Side-chain preferences of a minibinder against a Kosakonia SMI1/KNR4 family protein

A helical tyrosine stands out in the binding site of this SMI1/KNR4 family protein from Kosakonia, offering both an aromatic ring and a hydroxyl group to a 71-residue helical minibinder. All structures and effects on binding described here come from computation, not from experiment.

Target sequence: MNTSLLQTTLDAFKTTHHLTFPERYTRFLAAQRDATEITTPEGDAIYLYAHGDLLERNDTYAIQQVEPEYLLIGQDGDVGYFIHGKSGNETIYRQDLGALGALPMEPAAESIDQLLA

Starting binder sequence: SLEDKQNIKKFNFYYGQTLELYEGANEEDKKKIEVLISQMDETLARDTLTLEDFAIVVKIYYGRSKRVVEN

In silico complex, binder last:
């Protein structure tokens, strides 16, 4: 894993969207080799993007156009998982991608570490 | 492949459903749905998407359009 490539992604989100990443999620990205699929306690499968995919996936679903303070970190089909990029808050949020901007972001986990447990 | 055929069917279904929502909407909602269709078409024009991406994108924009008419 090349941490300078991660830093390039962090800088791009800061410059382009004025978003910063919370500390635990950043550590997860630095340790991650490739996109990760996990199963929640409820049995849902979540595909967590690697850092190199974040800009493209957020652009594809037009996330910042409808939720400018959030960034998409993974998905389960048409359900998105997010971090809030303005607060340092570690909470992972969830919302139907078809409902972004219309329904409030729902807390799904206290941190990426809890989501991975 | 079978998976490809299923994704094409999903694409066609949700794209068509979005156009039906547009056609049945009042004039105020039509303007909002036109913006969503334009964004969807712009996204679908990207050459980096898989067939699965196409199916998910159209379903997402169907959902966003449906919420316009439901307020």
């Amino acid at each position: 894993m090349n941490t300078s490539l991660l830093q390039t992604t962090l800088d791009a989100f800061k410059t382009t969207h004025h978003l910063t990443f919370p500390e635990r999620y950043t550590r997860f990205l630095a340790a991650q080799r490739d996109a990760t699929e996990i199963t929640t306690p409820e049995g849902d499968a979540i595909y967590l993007y690697a850092h190199g995919d974040l800009l493209e996936r957020n652009d594809t679903y037009a996330i910042q156009q409808v939720e400018p303070e959030y960034l998409l970190i993974g998905q389960d089909g048409d359900v998105g998982y997010f971090i809030h990029g303005k607060s340092g808050n570690e909470t992972i949020y969830r919302q139907d991608l078809g409902a972004l901007g219309a329904l409030p972001m729902e807390p799904a986990a206290e941190s990426i570490d809890q989501l991975l447990a | 492949s079978l998976e490809d055929k299923q994704n094409i069917k999903k694409f066609n279904f949700y794209y068509g459903q979005t156009l039906e929502l547009y056609e049945g909407a009042n004039e105020e909602d039509k303007k909002k749905i036109e913006v969503l269709i334009s964004q969807m078409d712009e996204t679908l024009a990207r050459d980096t998407l898989t067939l699965e991406d196409f199916a998910i994108v159209v379903k997402i924009y169907y959902g966003r359009s449906k919420r316009v008419v439901e307020n």

In the starting model, I56, V57 and I60 of binder helix 3 lie against target Y61, while binder D53 and K59 form salt bridges with target R57 and D78, respectively. Each design makes one swap in the template, the best binder so far, and is compared with it.

I60->V, in helix 3, is predicted to bind much more tightly. Valine rests against target Y61 and L97 just as isoleucine does, so the contacts alone do not explain the gain. Being one carbon smaller, it may fit a confined space more easily. This design becomes the template.

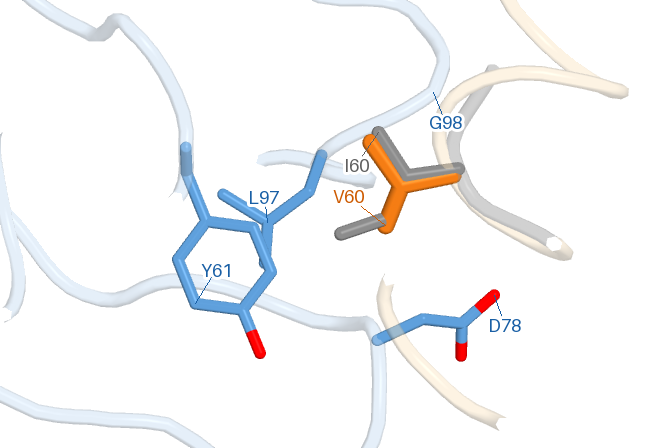
I60->V near target Y61, D78, L97 and G98, with the old side chain in gray, the new one in orange and target residues in blue. In every panel, a dashed line is a polar contact in that particular model; the text counts only contacts that most of the models share.

V60->A is predicted to be harmless but no improvement, so valine stays. Alanine gives up the packing against target Y61 and only grazes L97 and G98, while binder K10 gains a salt bridge to target D78. Compactness may matter more here than extensive contact.

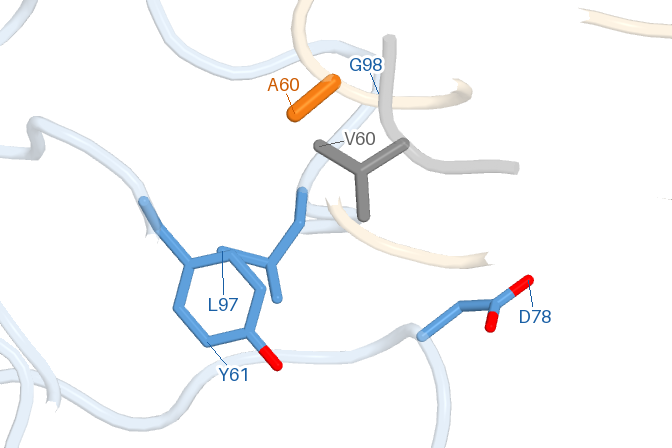
V60->A beside target Y61, D78, L97 and G98.

I56->F, in helix 3, gives a far poorer predicted binder. The template's isoleucine lies against target Y61, G77 and D78, whereas phenylalanine keeps only G77. The rigid ring probably cannot settle where the branched chain sits.

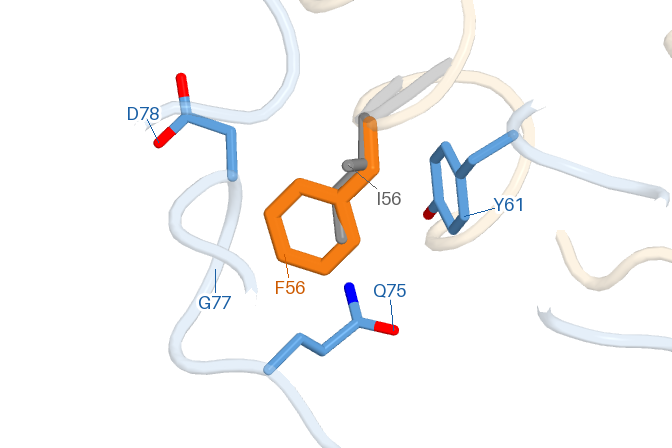
I56->F with target Y61, Q75, G77 and D78.

With R64->I, further along helix 3, the design is much less likely to bind, by the model. Arginine hydrogen-bonds to the backbone of target Y61 and L97, and meets G98 through both packing and a main-chain hydrogen bond. The variant cannot be placed reliably on the target, perhaps because isoleucine lacks arginine's reach and side-chain donors.

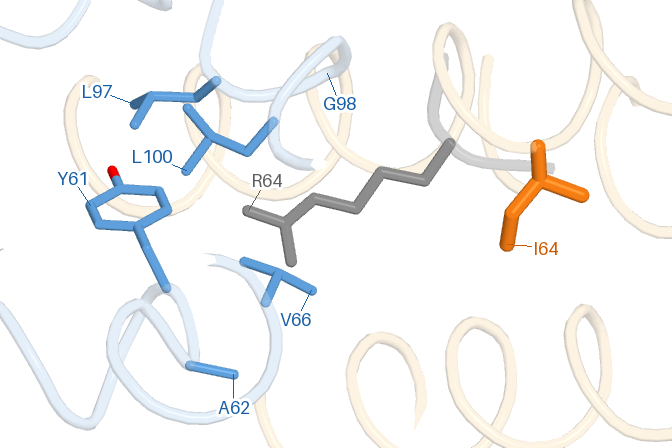
R64->I, with the variant superimposed on the earlier design's pose, near target Y61, V66, L97 and G98.

Predicted affinity is far lower for I56->A. Alanine still touches target Y61 but no longer reaches G77 or D78, suggesting that it underfills the space. Hydrogen bonds from binder Q39 to target Q65 and from binder R64 to the target Y61 backbone also disappear.

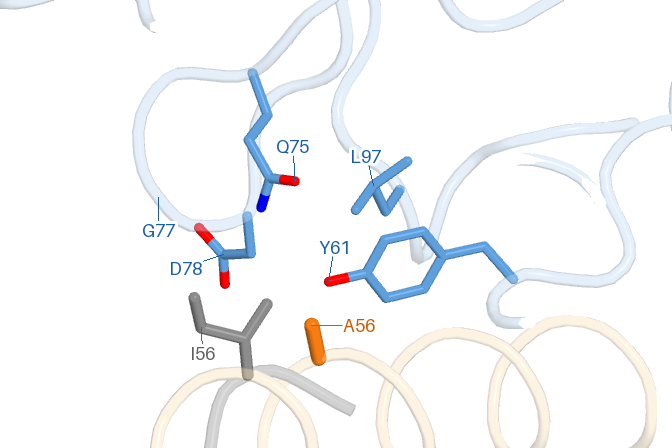
I56->A among target Y61, Q75, G77, D78 and L97.

T43->I, in helix 2, is predicted to be harmful. Both residues sit against target T60, so the contacts offer no clear cause. Threonine's smaller size or its hydroxyl may suit this polar neighbor better.

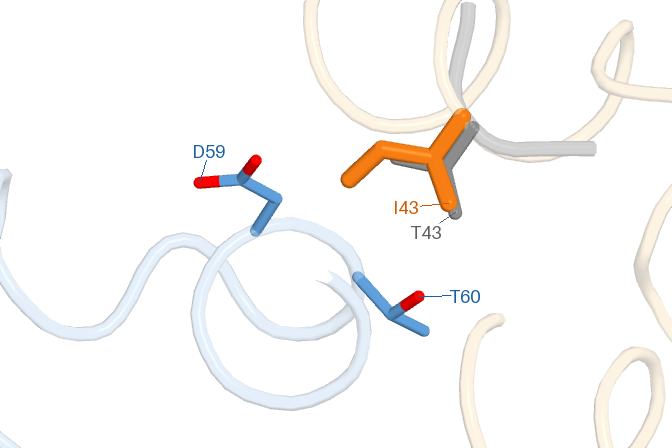
T43->I next to target D59 and T60.

V60->H is predicted to bind more weakly. Histidine stays against target Y61 and hydrogen-bonds to the backbone of Y61 and L97, but no longer packs with L97. Binder K10 gains a salt bridge to target D78, while binder Q39 and R64 lose their bonds to target Q65 and the Y61 backbone, respectively. The larger, polar ring may compete with R64 for that backbone.

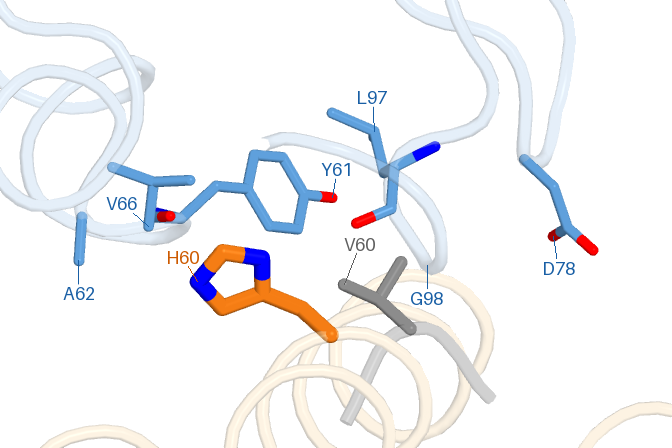
V60->H with target Y61, A62, V66, D78, L97 and G98.

R64->K is a poorer predicted binder despite keeping the positive charge. Lysine hydrogen-bonds to target Q65 and leans on V66, in place of arginine's backbone bonds to target Y61, L97 and G98. Binder K10 and R67 gain links to target D78 and L100, but binder Q39 and T43 lose theirs to target Q65 and T60. Arginine's branched guanidinium group thus appears to offer more than charge.

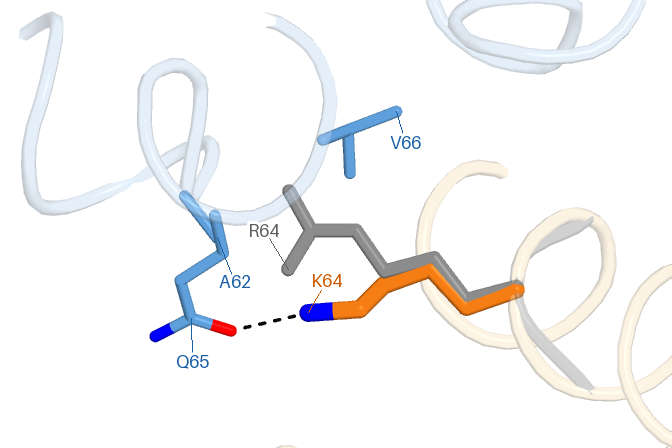
R64->K, with the old binder superimposed on the new pose, near target A62, Q65 and V66.

L49->I, in the loop between helices 2 and 3, is predicted to be very harmful. Leucine only brushes target E56, R57 and T60, and isoleucine makes no lasting contact. So small a loss hardly explains the result, though branching closer to the backbone may alter the loop's shape.

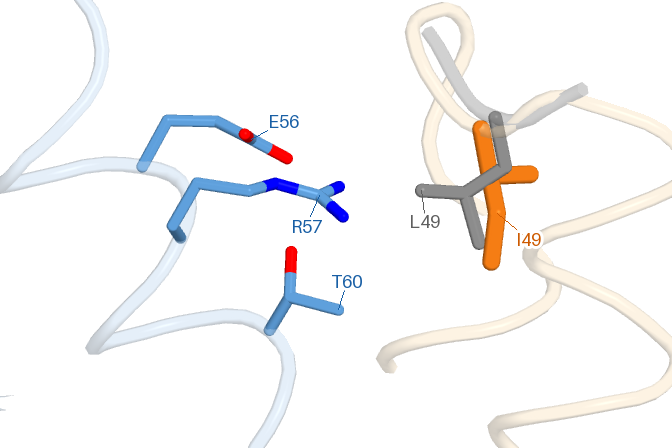
L49->I beside target E56, R57 and T60.

For V60->L, predicted affinity is lower. Leucine keeps valine's partners, target Y61 and L97. Elsewhere, binder R67 gains a hydrogen bond to the target L100 backbone and binder Q39 loses its bond to target Q65. As with isoleucine, the extra bulk seems to be a burden.

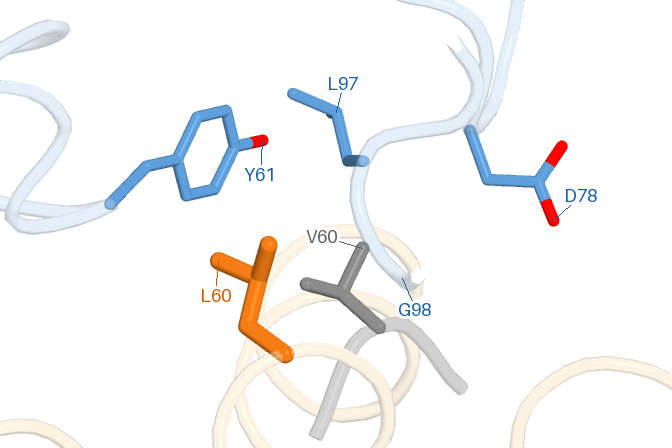
V60->L near target Y61, D78, L97 and G98.

I56->S is predicted to bind much more weakly. Serine trades the packing against target Y61, G77 and D78 for a hydrogen bond to Y61, and binder V57 also loses its hold on that tyrosine. Taken with phenylalanine and alanine, this suggests that the position needs a medium-sized aliphatic side chain.

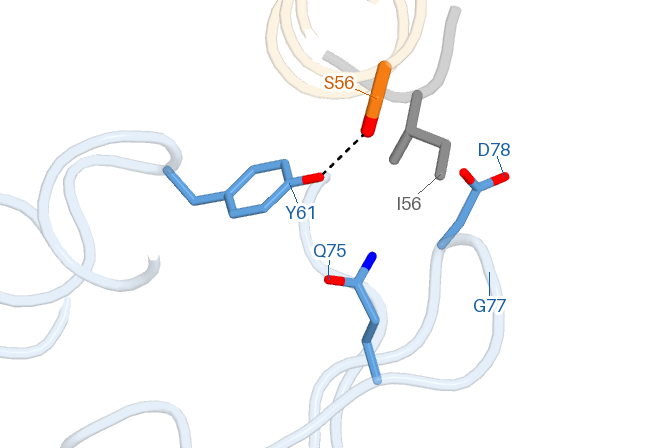
I56->S alongside target Y61, Q75, G77 and D78.

V57->G, in helix 3, makes binding far less likely, by the model. Valine presses against target Y61, which glycine scarcely reaches. A new hydrogen bond from binder T43 to the target T60 backbone and a salt bridge from binder R46 to target E56 do not compensate. Lost nonpolar contact is a likely cause, and glycine may also loosen the helix.

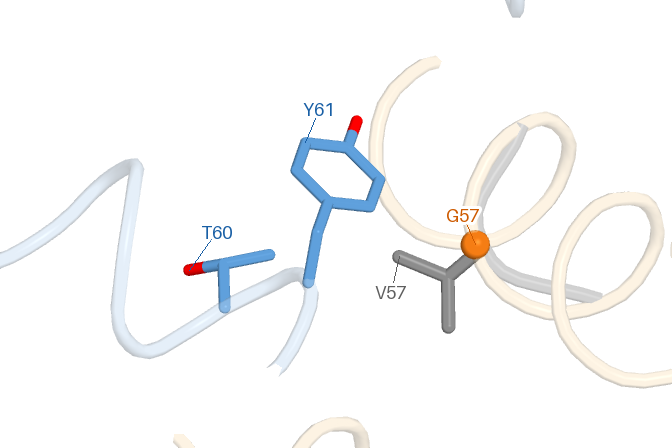
V57->G next to target T60 and Y61.

T43->N yields a much poorer predicted binder. Asparagine hydrogen-bonds to the backbone of target T60 instead of packing against that residue. Binder K10 gains the salt bridge to target D78, and binder Q39 loses its bond to target Q65. Since isoleucine also falls short, threonine's compact shape may be what fits here.

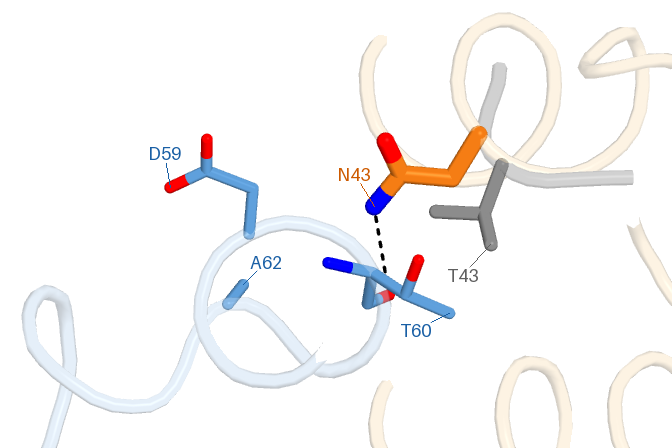
T43->N with target D59, T60 and A62.

V58->A, in helix 3, is predicted to be helpful. Neither residue is in consistent contact with the target, so the effect is presumably indirect, perhaps through alanine's greater preference for helices. Binder R67 gains a hydrogen bond to the target L100 backbone, while binder Q39 and R64 lose theirs to target Q65 and the Y61 backbone. This design, which also carries V60, becomes the template.

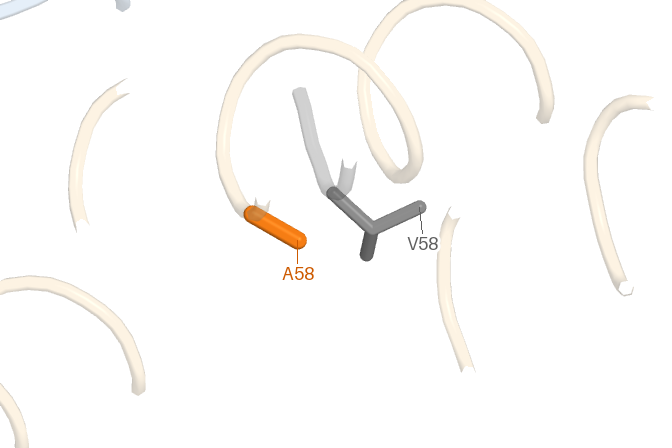
V58->A, with no target residue near enough to be drawn.

Predicted affinity is much lower with V60->R. Valine in this template lies against target L97, whereas the arginine variant has no dependable modelled placement. A long, charged side chain is probably too much for a position that seems to prefer small ones.

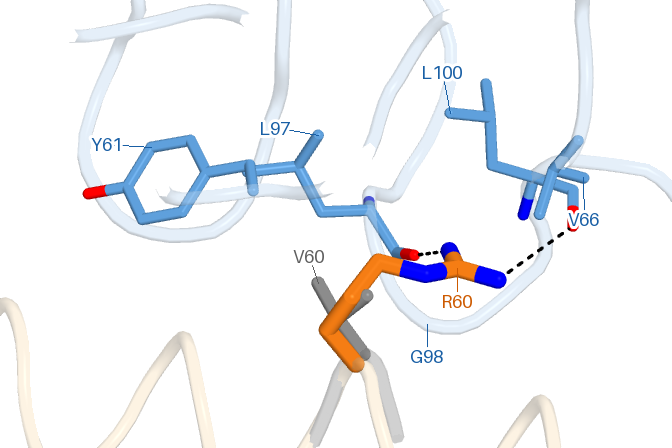
V60->R near target Y61, V66, L97, G98 and L100.

E3->K, in helix 1, leaves predicted affinity essentially unchanged, and the template stays as it is. Neither glutamate nor lysine holds a contact with the target, which probably explains why reversing the charge matters so little.

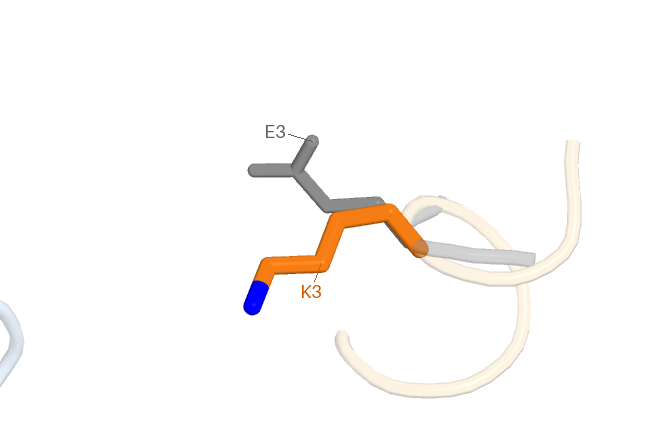
E3->K, with no target residue within drawing distance.

The best design overall is I60->V + V58->A. It is predicted to bind much more tightly than the starting binder, and its interface is modelled with confidence.

Final binder sequence: SLEDKQNIKKFNFYYGQTLELYEGANEEDKKKIEVLISQMDETLARDTLTLEDFAIVAKVYYGRSKRVVEN

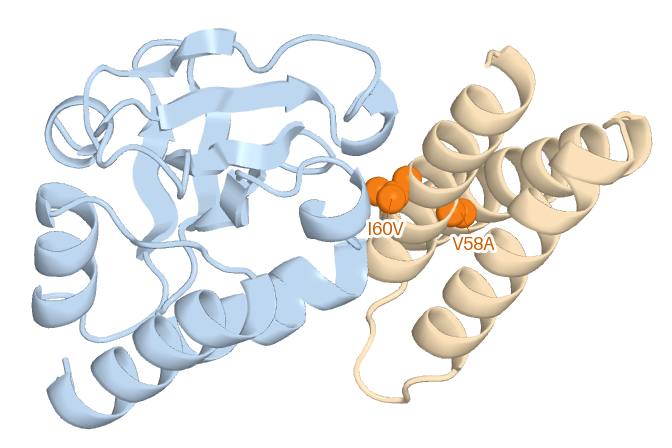
The whole final complex, with the target in pale blue, the binder in pale orange and the side chains that differ from the start as orange spheres.

Against this target, the predictions favor a helix that presents closely sized aliphatic side chains to target Y61 and L97. On the binder, that means isoleucine at 56, valine at 57 and a small residue, valine or alanine, at 60. They also favor threonine at binder 43 against target T60, leucine in the loop at 49 and alanine at the noncontacting position 58. Arginine is preferred at binder 64, although in the final model it rests on target V66 without its earlier backbone bonds.

Polar contacts surround this core, though no swap tests them directly. Binder R46 pairs with target D59 and T60, binder D53 with target R57 and Y61, binder K59 with target D78 and D96, and binder R67 with the backbone of target G98 and L100.

In the binder, the predictions disfavor side chains larger than valine at 60, aromatic or small ones at 56, glycine at 57, isoleucine or asparagine at 43, isoleucine at 49, and lysine or isoleucine at 64. Around target T60, Y61 and L97, they favor keeping well-fitted packing over trading it for a new hydrogen bond.